Q: The target is the bacterial large ribosomal subunit protein bL21: MYAIIETGGKQLKVEEGQSIYVEKVDAADGENVTFDKVLVVGGDETKVGAPYVDGATVTASVDKQGRQQKITVFKYKPKKNYKRKQGHRQPYTKLTVDKINA

The starting design is a nanobody: EVQLLESGGGEVQPGGSLRLSCAASGFTINDNDMSWYRQAPGKQREWVSTITDKGYTNYAESVKGRFTISRDNAKNTLYLQMSSLRAEDTAVYYCARDDDDPGVPPYSVVKKVWGQGTLVTVKP

Structure prediction before any mutation:
């Protein structure tokens, strides 16, 4: 059984037990988080929302808060022939998908 | 080289107990998110339990109250204590480690590194 959830304006297909990265959720490590914007619940019987499946939720647990590893953007200036690193690290929350409630 | 070696599987009667072990090499168990999965004959692999690097535990609804995930840092080993076993618990059980990639874009599923599995048979 899977669900397609909407969070942070993005869609993500999840299954129970998966670890996922999402845009930062303001919650403590070990805390439960509930996603109520469920677009699809798939399995033996598939439910498609209009836009959301009524009564469906996905419960997850916060693993950790963090920031993505810095993406190295090359600001290469040929006459100087050197690299300048430009930091850009998006905050994220790592979650474990505990239960798909359909 | 990262390796996960499961053991402790076998035959048990309904209502019985088993403890599965997963010996890890090439990394430290307690620094990683670890999980158990299982695959019954003709079924898709399904999640059983997770223990995070911080020690938080989560369980699939079908095993809550019967199974306990734990770890031993000194032995670098992950455990699954199974109790009140039922015929539907018959499966190959797999140990897994999250393969975190800090460069992965947001809104993505974390990949797993898998062990080879250990067979648990609950006889009728």
């Amino acid at each position: 059984m899977y669900a397609i959830i909407e969070t942070g304006g993005k869609q993500l297909k999840v299954e129970e037990g998966q670890s996922i990265y999402v845009e930062k959720v303001d919650a403590a490590d070990g805390e439960n988080v509930t996603f109520d914007k469920v677009l699809v619940v798939g399995g033996d019987e598939t439910k498609v929302g209009a836009p959301y499946v009524d009564g469906a939720t996905v419960t997850a647990s916060v693993d950790k808060q963090g920031r993505q590893q810095k993406i190295t953007v090359f600001k290469y200036k040929p006459k100087k022939n050197y690299k300048r690193k430009q930091g850009h690290r998006q905050p994220y929350t790592k979650l474990t998908v505990d239960k798909i409630n359909a | 080289e990262v390796q996960l070696l499961e053991s402790g599987g076998g035959e048990v009667q309904p209502g019985g107990s088993l403890r599965l072990s997963c010996a890890a090499s090439g990394f430290t168990i307690n620094d990683n998110d670890m999980s158990w999965y299982r695959q019954a004959p003709g079924k898709q692999r399904e999640w059983v339990s997770t223990i995070t690097d911080k020690g938080y535990t989560n369980y699939a609804e079908s095993v809550k109250g019967r199974f306990t995930i734990s770890r031993d840092n000194a032995k670098n080993t992950l455990y699954l204590q199974m109790s009140s076993l039922r015929a539907e618990d018959t499966a190959v059980y797999y140990c897994a480690r999250d393969d975190d990639d800090p460069g992965v874009p947001p809104y993505s599923v974390v990949k797993k590194v898998w062990g080879q599995g250990t067979l648990v048979t609950v006889k009728p």

How does it sit on the target?

A: The structures and binding effects described here are all computed predictions, not laboratory measurements. Residues are numbered sequentially along each chain, not by an antibody scheme. The binder's CDR3 loop pairs backbone to backbone with the target strand carrying Ser19 and Tyr21. CDR1 and CDR2 lie near the target's Asp29, Asp63 and Lys94, while the framework reaches its Glu16 and Gly17.

Q: What does Pro102Asn in CDR3 do?

A: It is predicted to be very harmful. Pro102 rests against the target's Gln69 and shares a backbone hydrogen bond with it, whereas the variant cannot be placed reliably. Proline's rigidity may hold the loop in shape. The starting design remains the parent sequence.

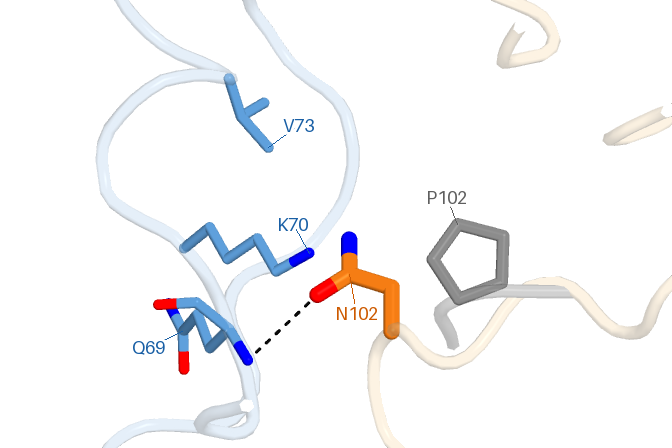
Pro102Asn near target Gln69, Lys70 and Val73, with the old side chain gray, the new one orange and target residues blue. Dashes in these pictures mark polar contacts in a single prediction; only those that persist from model to model count as bonds in the text.

Q: And Asp33Asn in CDR1?

A: Predicted binding is stronger, and this variant becomes the parent sequence. Asp33 forms a salt bridge with the target's Lys94 but sits near its negatively charged Asp63. Neutral asparagine hydrogen bonds to Asp63 instead. Relieving that repulsion probably outweighs losing both this bridge and the one from binder Asp100 to target Lys64.

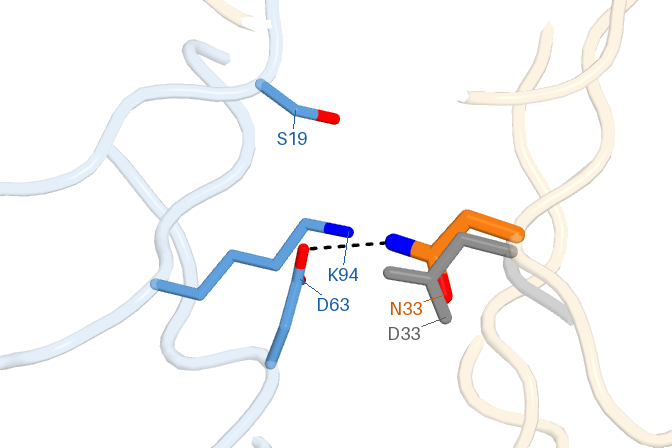
Asp33Asn beside target Ser19, Asp63 and Lys94.

Q: How does Lys112Ser in CDR3 fare?

A: It is predicted to destabilize the complex greatly and is dropped. Lys112 only grazes the target's Gly17 and Ser19, serine makes no lasting contact, and binder Tyr107 loses touch with target Thr7. These small changes do not explain so large an effect.

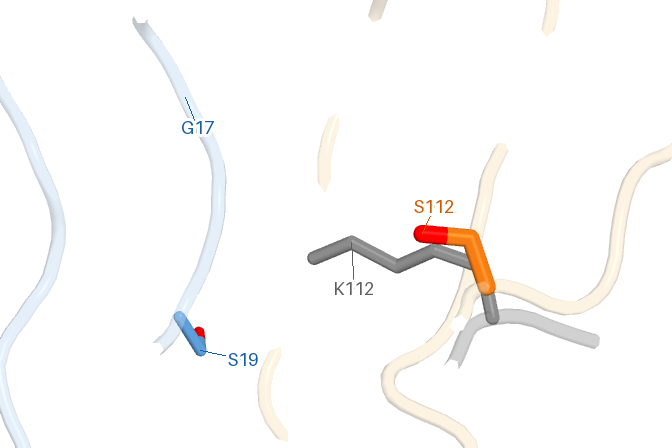
Lys112Ser near target Gly17 and Ser19.

Q: What about Tyr56Leu in CDR2 with Asp100Pro in CDR3?

A: Predicted binding is much weaker, so the parent sequence stays. Tyr56 lies against the target's Asp29 and Gly30 and hydrogen bonds to the Asp29 backbone. Binder Asp100 hydrogen bonds to target Tyr21 and pairs with Lys94. Neither new side chain can make those polar bonds, but with no dependable placement for the variant, the two effects cannot be separated.

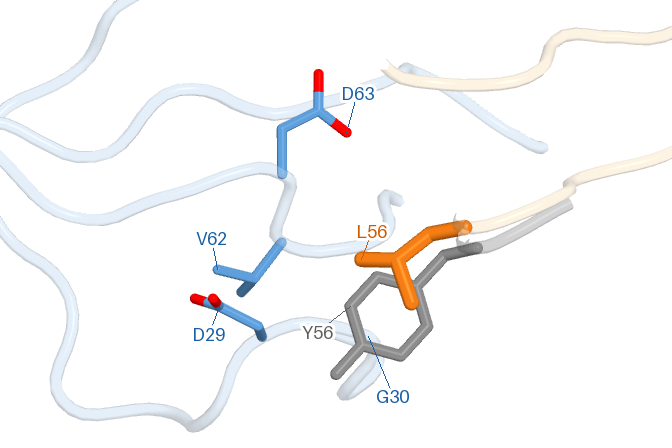
Tyr56Leu near target Asp29, Gly30 and Asp63.

Q: Suppose Asn33Ile in CDR1 comes with Asp98Val and Pro105Leu in CDR3?

A: The combination is predicted to be harmful and is not kept. Ile33 loses the hydrogen bond to target Asp63, and Val98 loses the bonds to target Ser19 and Lys94. Leu105 touches far more than proline does, including the target's Tyr21, Val22 and Tyr92, but the binder shifts position. The added packing apparently cannot make up for the lost polar contacts.

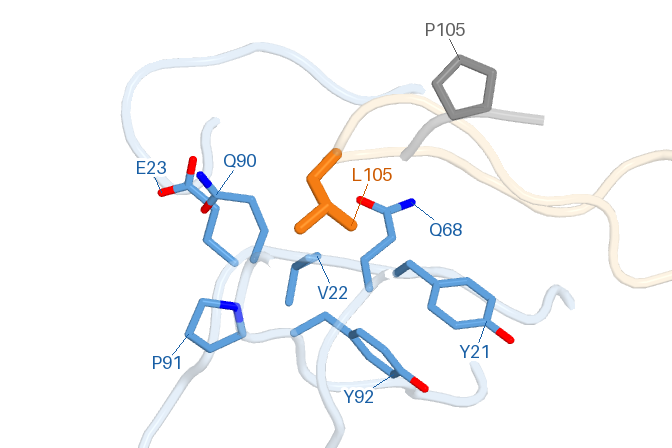
Pro105Leu among target Tyr21, Val22 and Tyr92, with the old binder laid onto the new pose.

Q: What comes of Thr50Ala and Tyr56Ala in CDR2, plus Tyr107Phe in CDR3?

A: Predicted binding is weaker, and the parent sequence is unchanged. The alanines give up light contact with target Gly17 and Thr96 and the hold on Asp29 and Gly30. Phe107 keeps its backbone pairing with target Tyr21 but, lacking a hydroxyl, loses the hydrogen bonds to Gly8 and Glu23. Any of these losses could contribute.

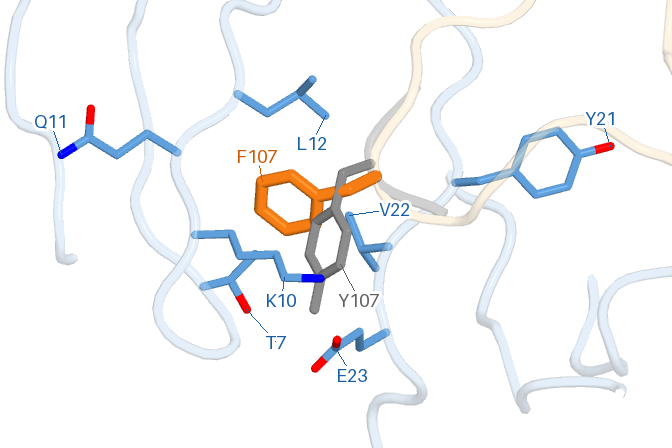
Tyr107Phe among target Thr7, Lys10, Tyr21 and Glu23.

Q: And Asp100Val, Gly103Ile and Ser108Tyr, all in CDR3?

A: Together they are predicted to be very harmful, and none is retained. Ile103 gains packing against target Gln69, and Tyr108 against target Tyr21, but Val100 loses the bonds to the target's Tyr21 and Lys94. That loss is a plausible cause, though this variant does not isolate it.

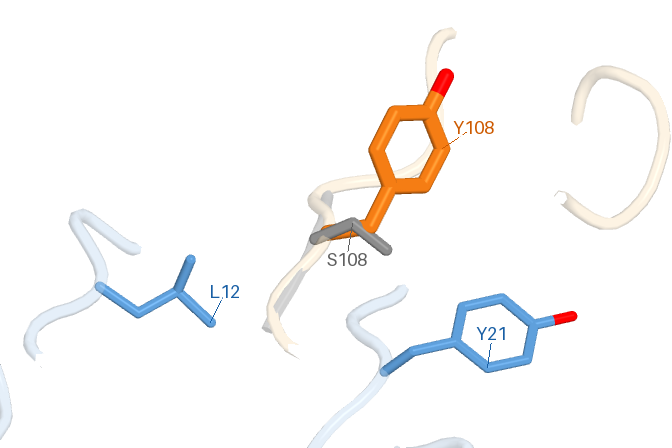
Ser108Tyr beside target Leu12 and Tyr21.

Q: How about Tyr107Met, Val109Leu and Lys112Tyr, further along CDR3?

A: Predicted binding is far weaker, so the parent sequence stands. Methionine cannot reproduce tyrosine's hydrogen bonds to target Gly8 and Glu23, leucine alters a contact with target Leu12 and Gln18, and binder position 112 loses its charge. No reliable bound arrangement emerges to show which matters most.

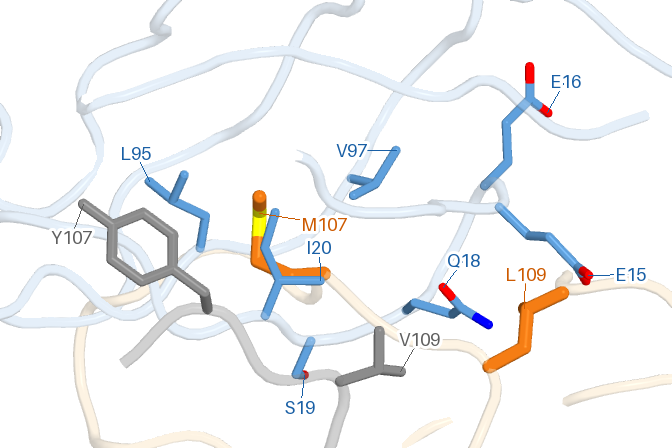
Tyr107Met and Val109Leu laid onto the earlier design's pose, with target Gln18, Ser19 and Ile20.

Q: What happens with Asn58Ser in CDR2 and Gly103Asp in CDR3?

A: The pair is predicted to be harmless but brings no clear gain, and is not carried forward. Binder position 58 trades a hydrogen bond to the target's Ser61 for one to the target's Asp98, and Asp103 only brushes target Gln69. This looks like an even exchange.

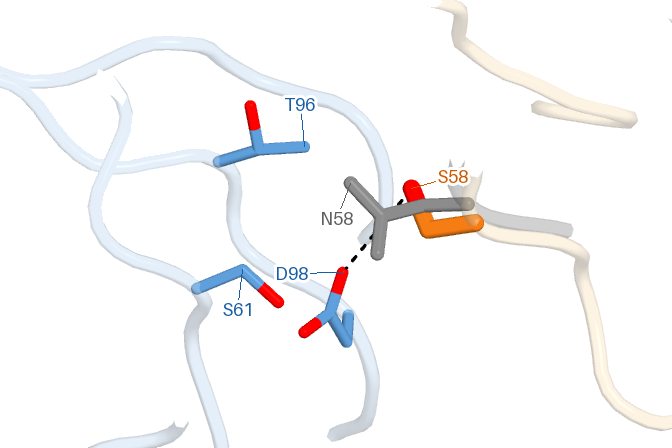
Asn58Ser near target Ser61, Thr96 and Asp98.

Q: What of Asn33Ser in CDR1 with Val110Ala and Lys112Gln in CDR3?

A: These mutations are predicted to destabilize the complex severely and are set aside. Ser33 loses the hydrogen bond to target Asp63, although Ala110 keeps its contacts with target Ser19 and Tyr21. Gln112 makes no stable contact, and binder Asp100 lets go of target Tyr21 and Lys94, so some of the damage may be indirect.

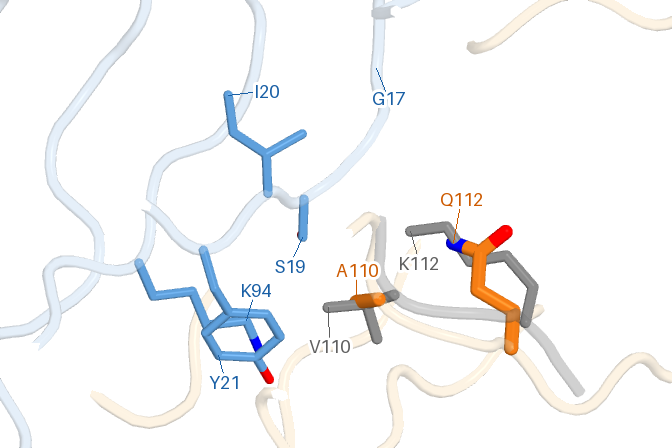
Val110Ala and Lys112Gln near target Gly17, Ser19 and Tyr21.

Q: What does Asp100Ile in CDR3 do alone?

A: Predicted binding is much weaker, and the parent sequence stays. Isoleucine makes neither the hydrogen bond to target Tyr21 nor the salt bridge to Lys94, and finds no lasting contact in their place. As a lone mutation, it suggests that this site needs the carboxylate, which also fits the proline and valine variants.

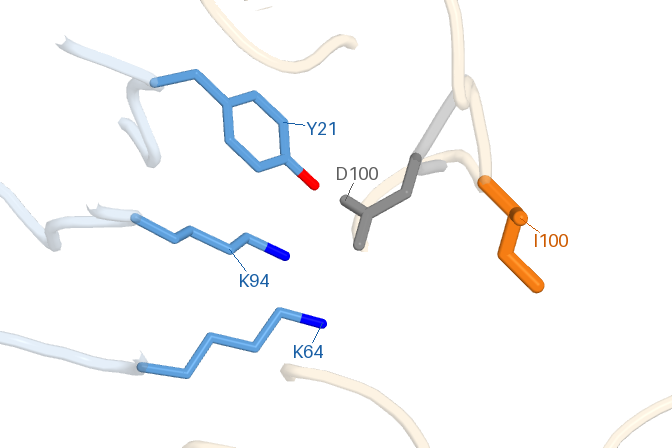
Asp100Ile near target Tyr21, Lys64 and Lys94.

Q: And Asp98Gly, Tyr107Arg and Lys112His in CDR3?

A: This variant is predicted to be very harmful and is discarded. It removes the carboxylate that engages target Ser19 and Lys94, replaces the ring lying against target Thr7 and Lys10, and again changes binder Lys112. Its position on the target is too uncertain for new contacts to be read.

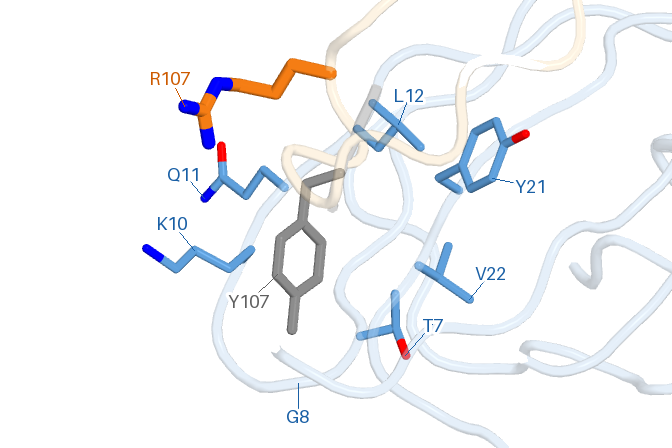
Tyr107Arg laid onto the earlier design's pose, near target Thr7, Gly8 and Lys10.

Q: How do Val109Phe and Val110Tyr in CDR3 fare?

A: Predicted binding is far weaker, so both valines stay. Val109 touches the target's Leu12 and Gln18, while Val110 pairs with its Ser19 backbone and rests on Tyr21. The variant has no trustworthy placement, perhaps because aromatic rings are too bulky for this closely paired stretch.

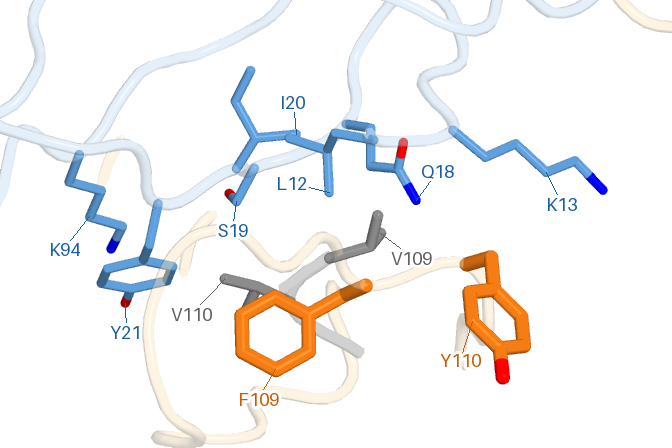
Val109Phe and Val110Tyr near target Leu12, Gln18, Ser19 and Tyr21.

Q: What about Asn32Tyr in CDR1 with Ser108Thr in CDR3?

A: The pair is predicted to be helpful and enters the parent sequence. Position 32 has no persistent target contact before or after. Thr108 keeps the backbone pairing with target Tyr21, and binder Asp100 now also packs against that tyrosine. Threonine's preference for strands may steady the pairing, but neither mutation is tested alone.

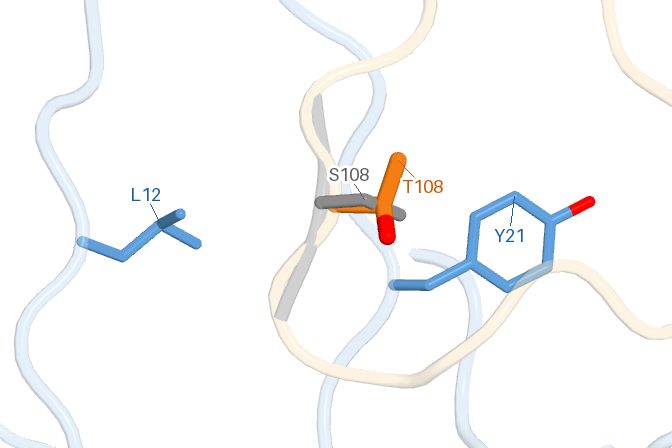
Ser108Thr beside target Leu12 and Tyr21.

Q: And Asp53Ser in CDR2 with Pro106Leu in CDR3?

A: They are predicted to stabilize the complex, and both are carried forward. Pro106 touches target Val22 and Gln68, and leucine extends that reach to Tyr21, Glu23 and Gln90. Ser53 gives up only a glancing contact with target Lys64. The gain could come from broader packing, from less negative charge near target Asp63, or from both.

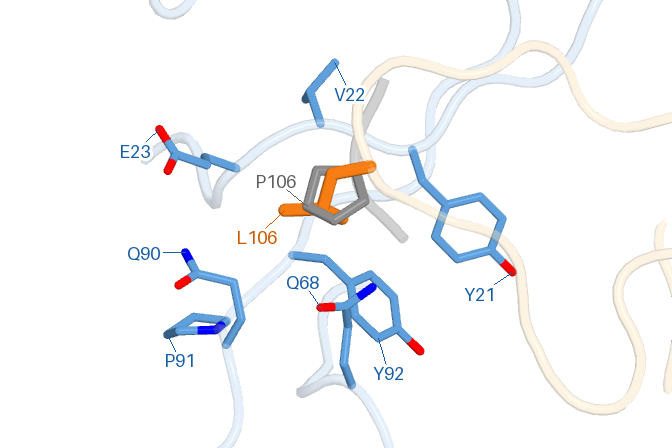
Pro106Leu among target Tyr21, Val22, Glu23, Gln68 and Gln90.

Q: What follows from Asn33Thr, Asn58Ser and Gly103Arg, one in each CDR?

A: Predicted binding is stronger, making this the parent sequence. Thr33 preserves the hydrogen bond to target Asp63, Ser58 keeps the one to target Asp98, and Arg103 skims target Gln68 and Gln69. Binder Thr50 gains contact with target Thr96, and the binder's Asp101 backbone bonds to target Tyr21, while Leu106 loses some of its packing. No single mutation clearly accounts for the gain.

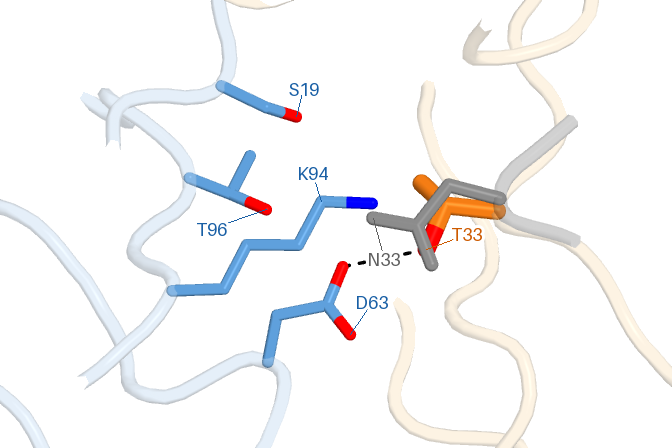
Asn33Thr near target Asp63, Lys94 and Thr96.

Q: How about Thr33Asp in CDR1 with Val104Pro in CDR3?

A: This pair is predicted to be harmful and is not adopted. Pro104 keeps valine's contacts with target Tyr21, Gln68 and Tyr92. Asp33 regains the salt bridge to target Lys94 but swaps a hydrogen bond with Asp63 for a close like charge. Repulsion would fit the Asp33Asn result, though the proline may contribute.

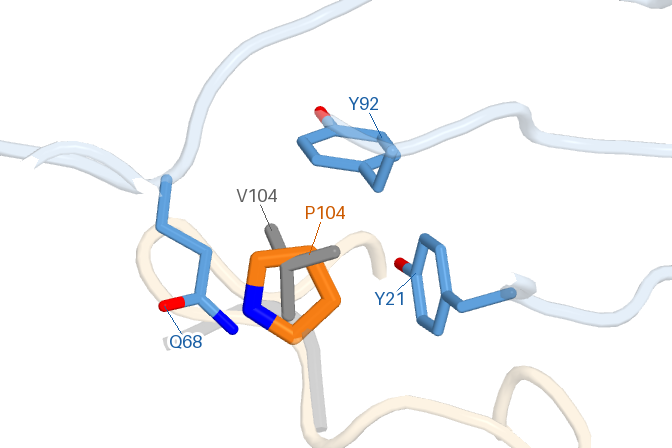
Val104Pro beside target Tyr21, Gln68 and Tyr92.

Q: Which design comes out best overall?

A: The variant carrying Asn32Tyr, Asp33Thr, Asp53Ser, Asn58Ser, Gly103Arg, Pro106Leu and Ser108Thr. Its predicted binding is much stronger than the starting design's, and its interface is modelled with confidence. Its sequence is: EVQLLESGGGEVQPGGSLRLSCAASGFTINDYTMSWYRQAPGKQREWVSTITSKGYTSYAESVKGRFTISRDNAKNTLYLQMSSLRAEDTAVYYCARDDDDPRVPLYTVVKKVWGQGTLVTVKP

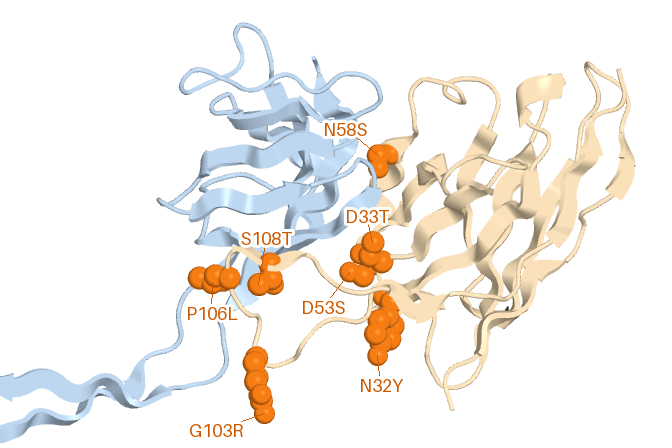
The whole final complex, with the target pale blue, the binder pale orange and side chains that differ from the start as orange spheres.

Q: What does this target want from a binder?

A: The predictions favor a CDR3 whose residues 107 to 110 pair with the target's backbone at Ser19 and Tyr21. Tyrosine suits binder position 107, where it reaches target Glu23, and compact branched side chains suit 108 to 110. Leucine at 106 and tyrosine at 56 add packing, although all these preferences rest on combined mutations.

They also favor aspartate at binder position 100, and probably 98, to engage target Lys94, along with a neutral hydrogen bonding residue, asparagine or threonine, at binder position 33 facing target Asp63. They argue against an acid at 33, a hydrophobic residue at 100, and aromatic rings at 109 and 110 together. The binder's Pro102 and Lys112 are best kept, since a lone mutation at either greatly weakens predicted binding, even though the lysine hardly meets the target.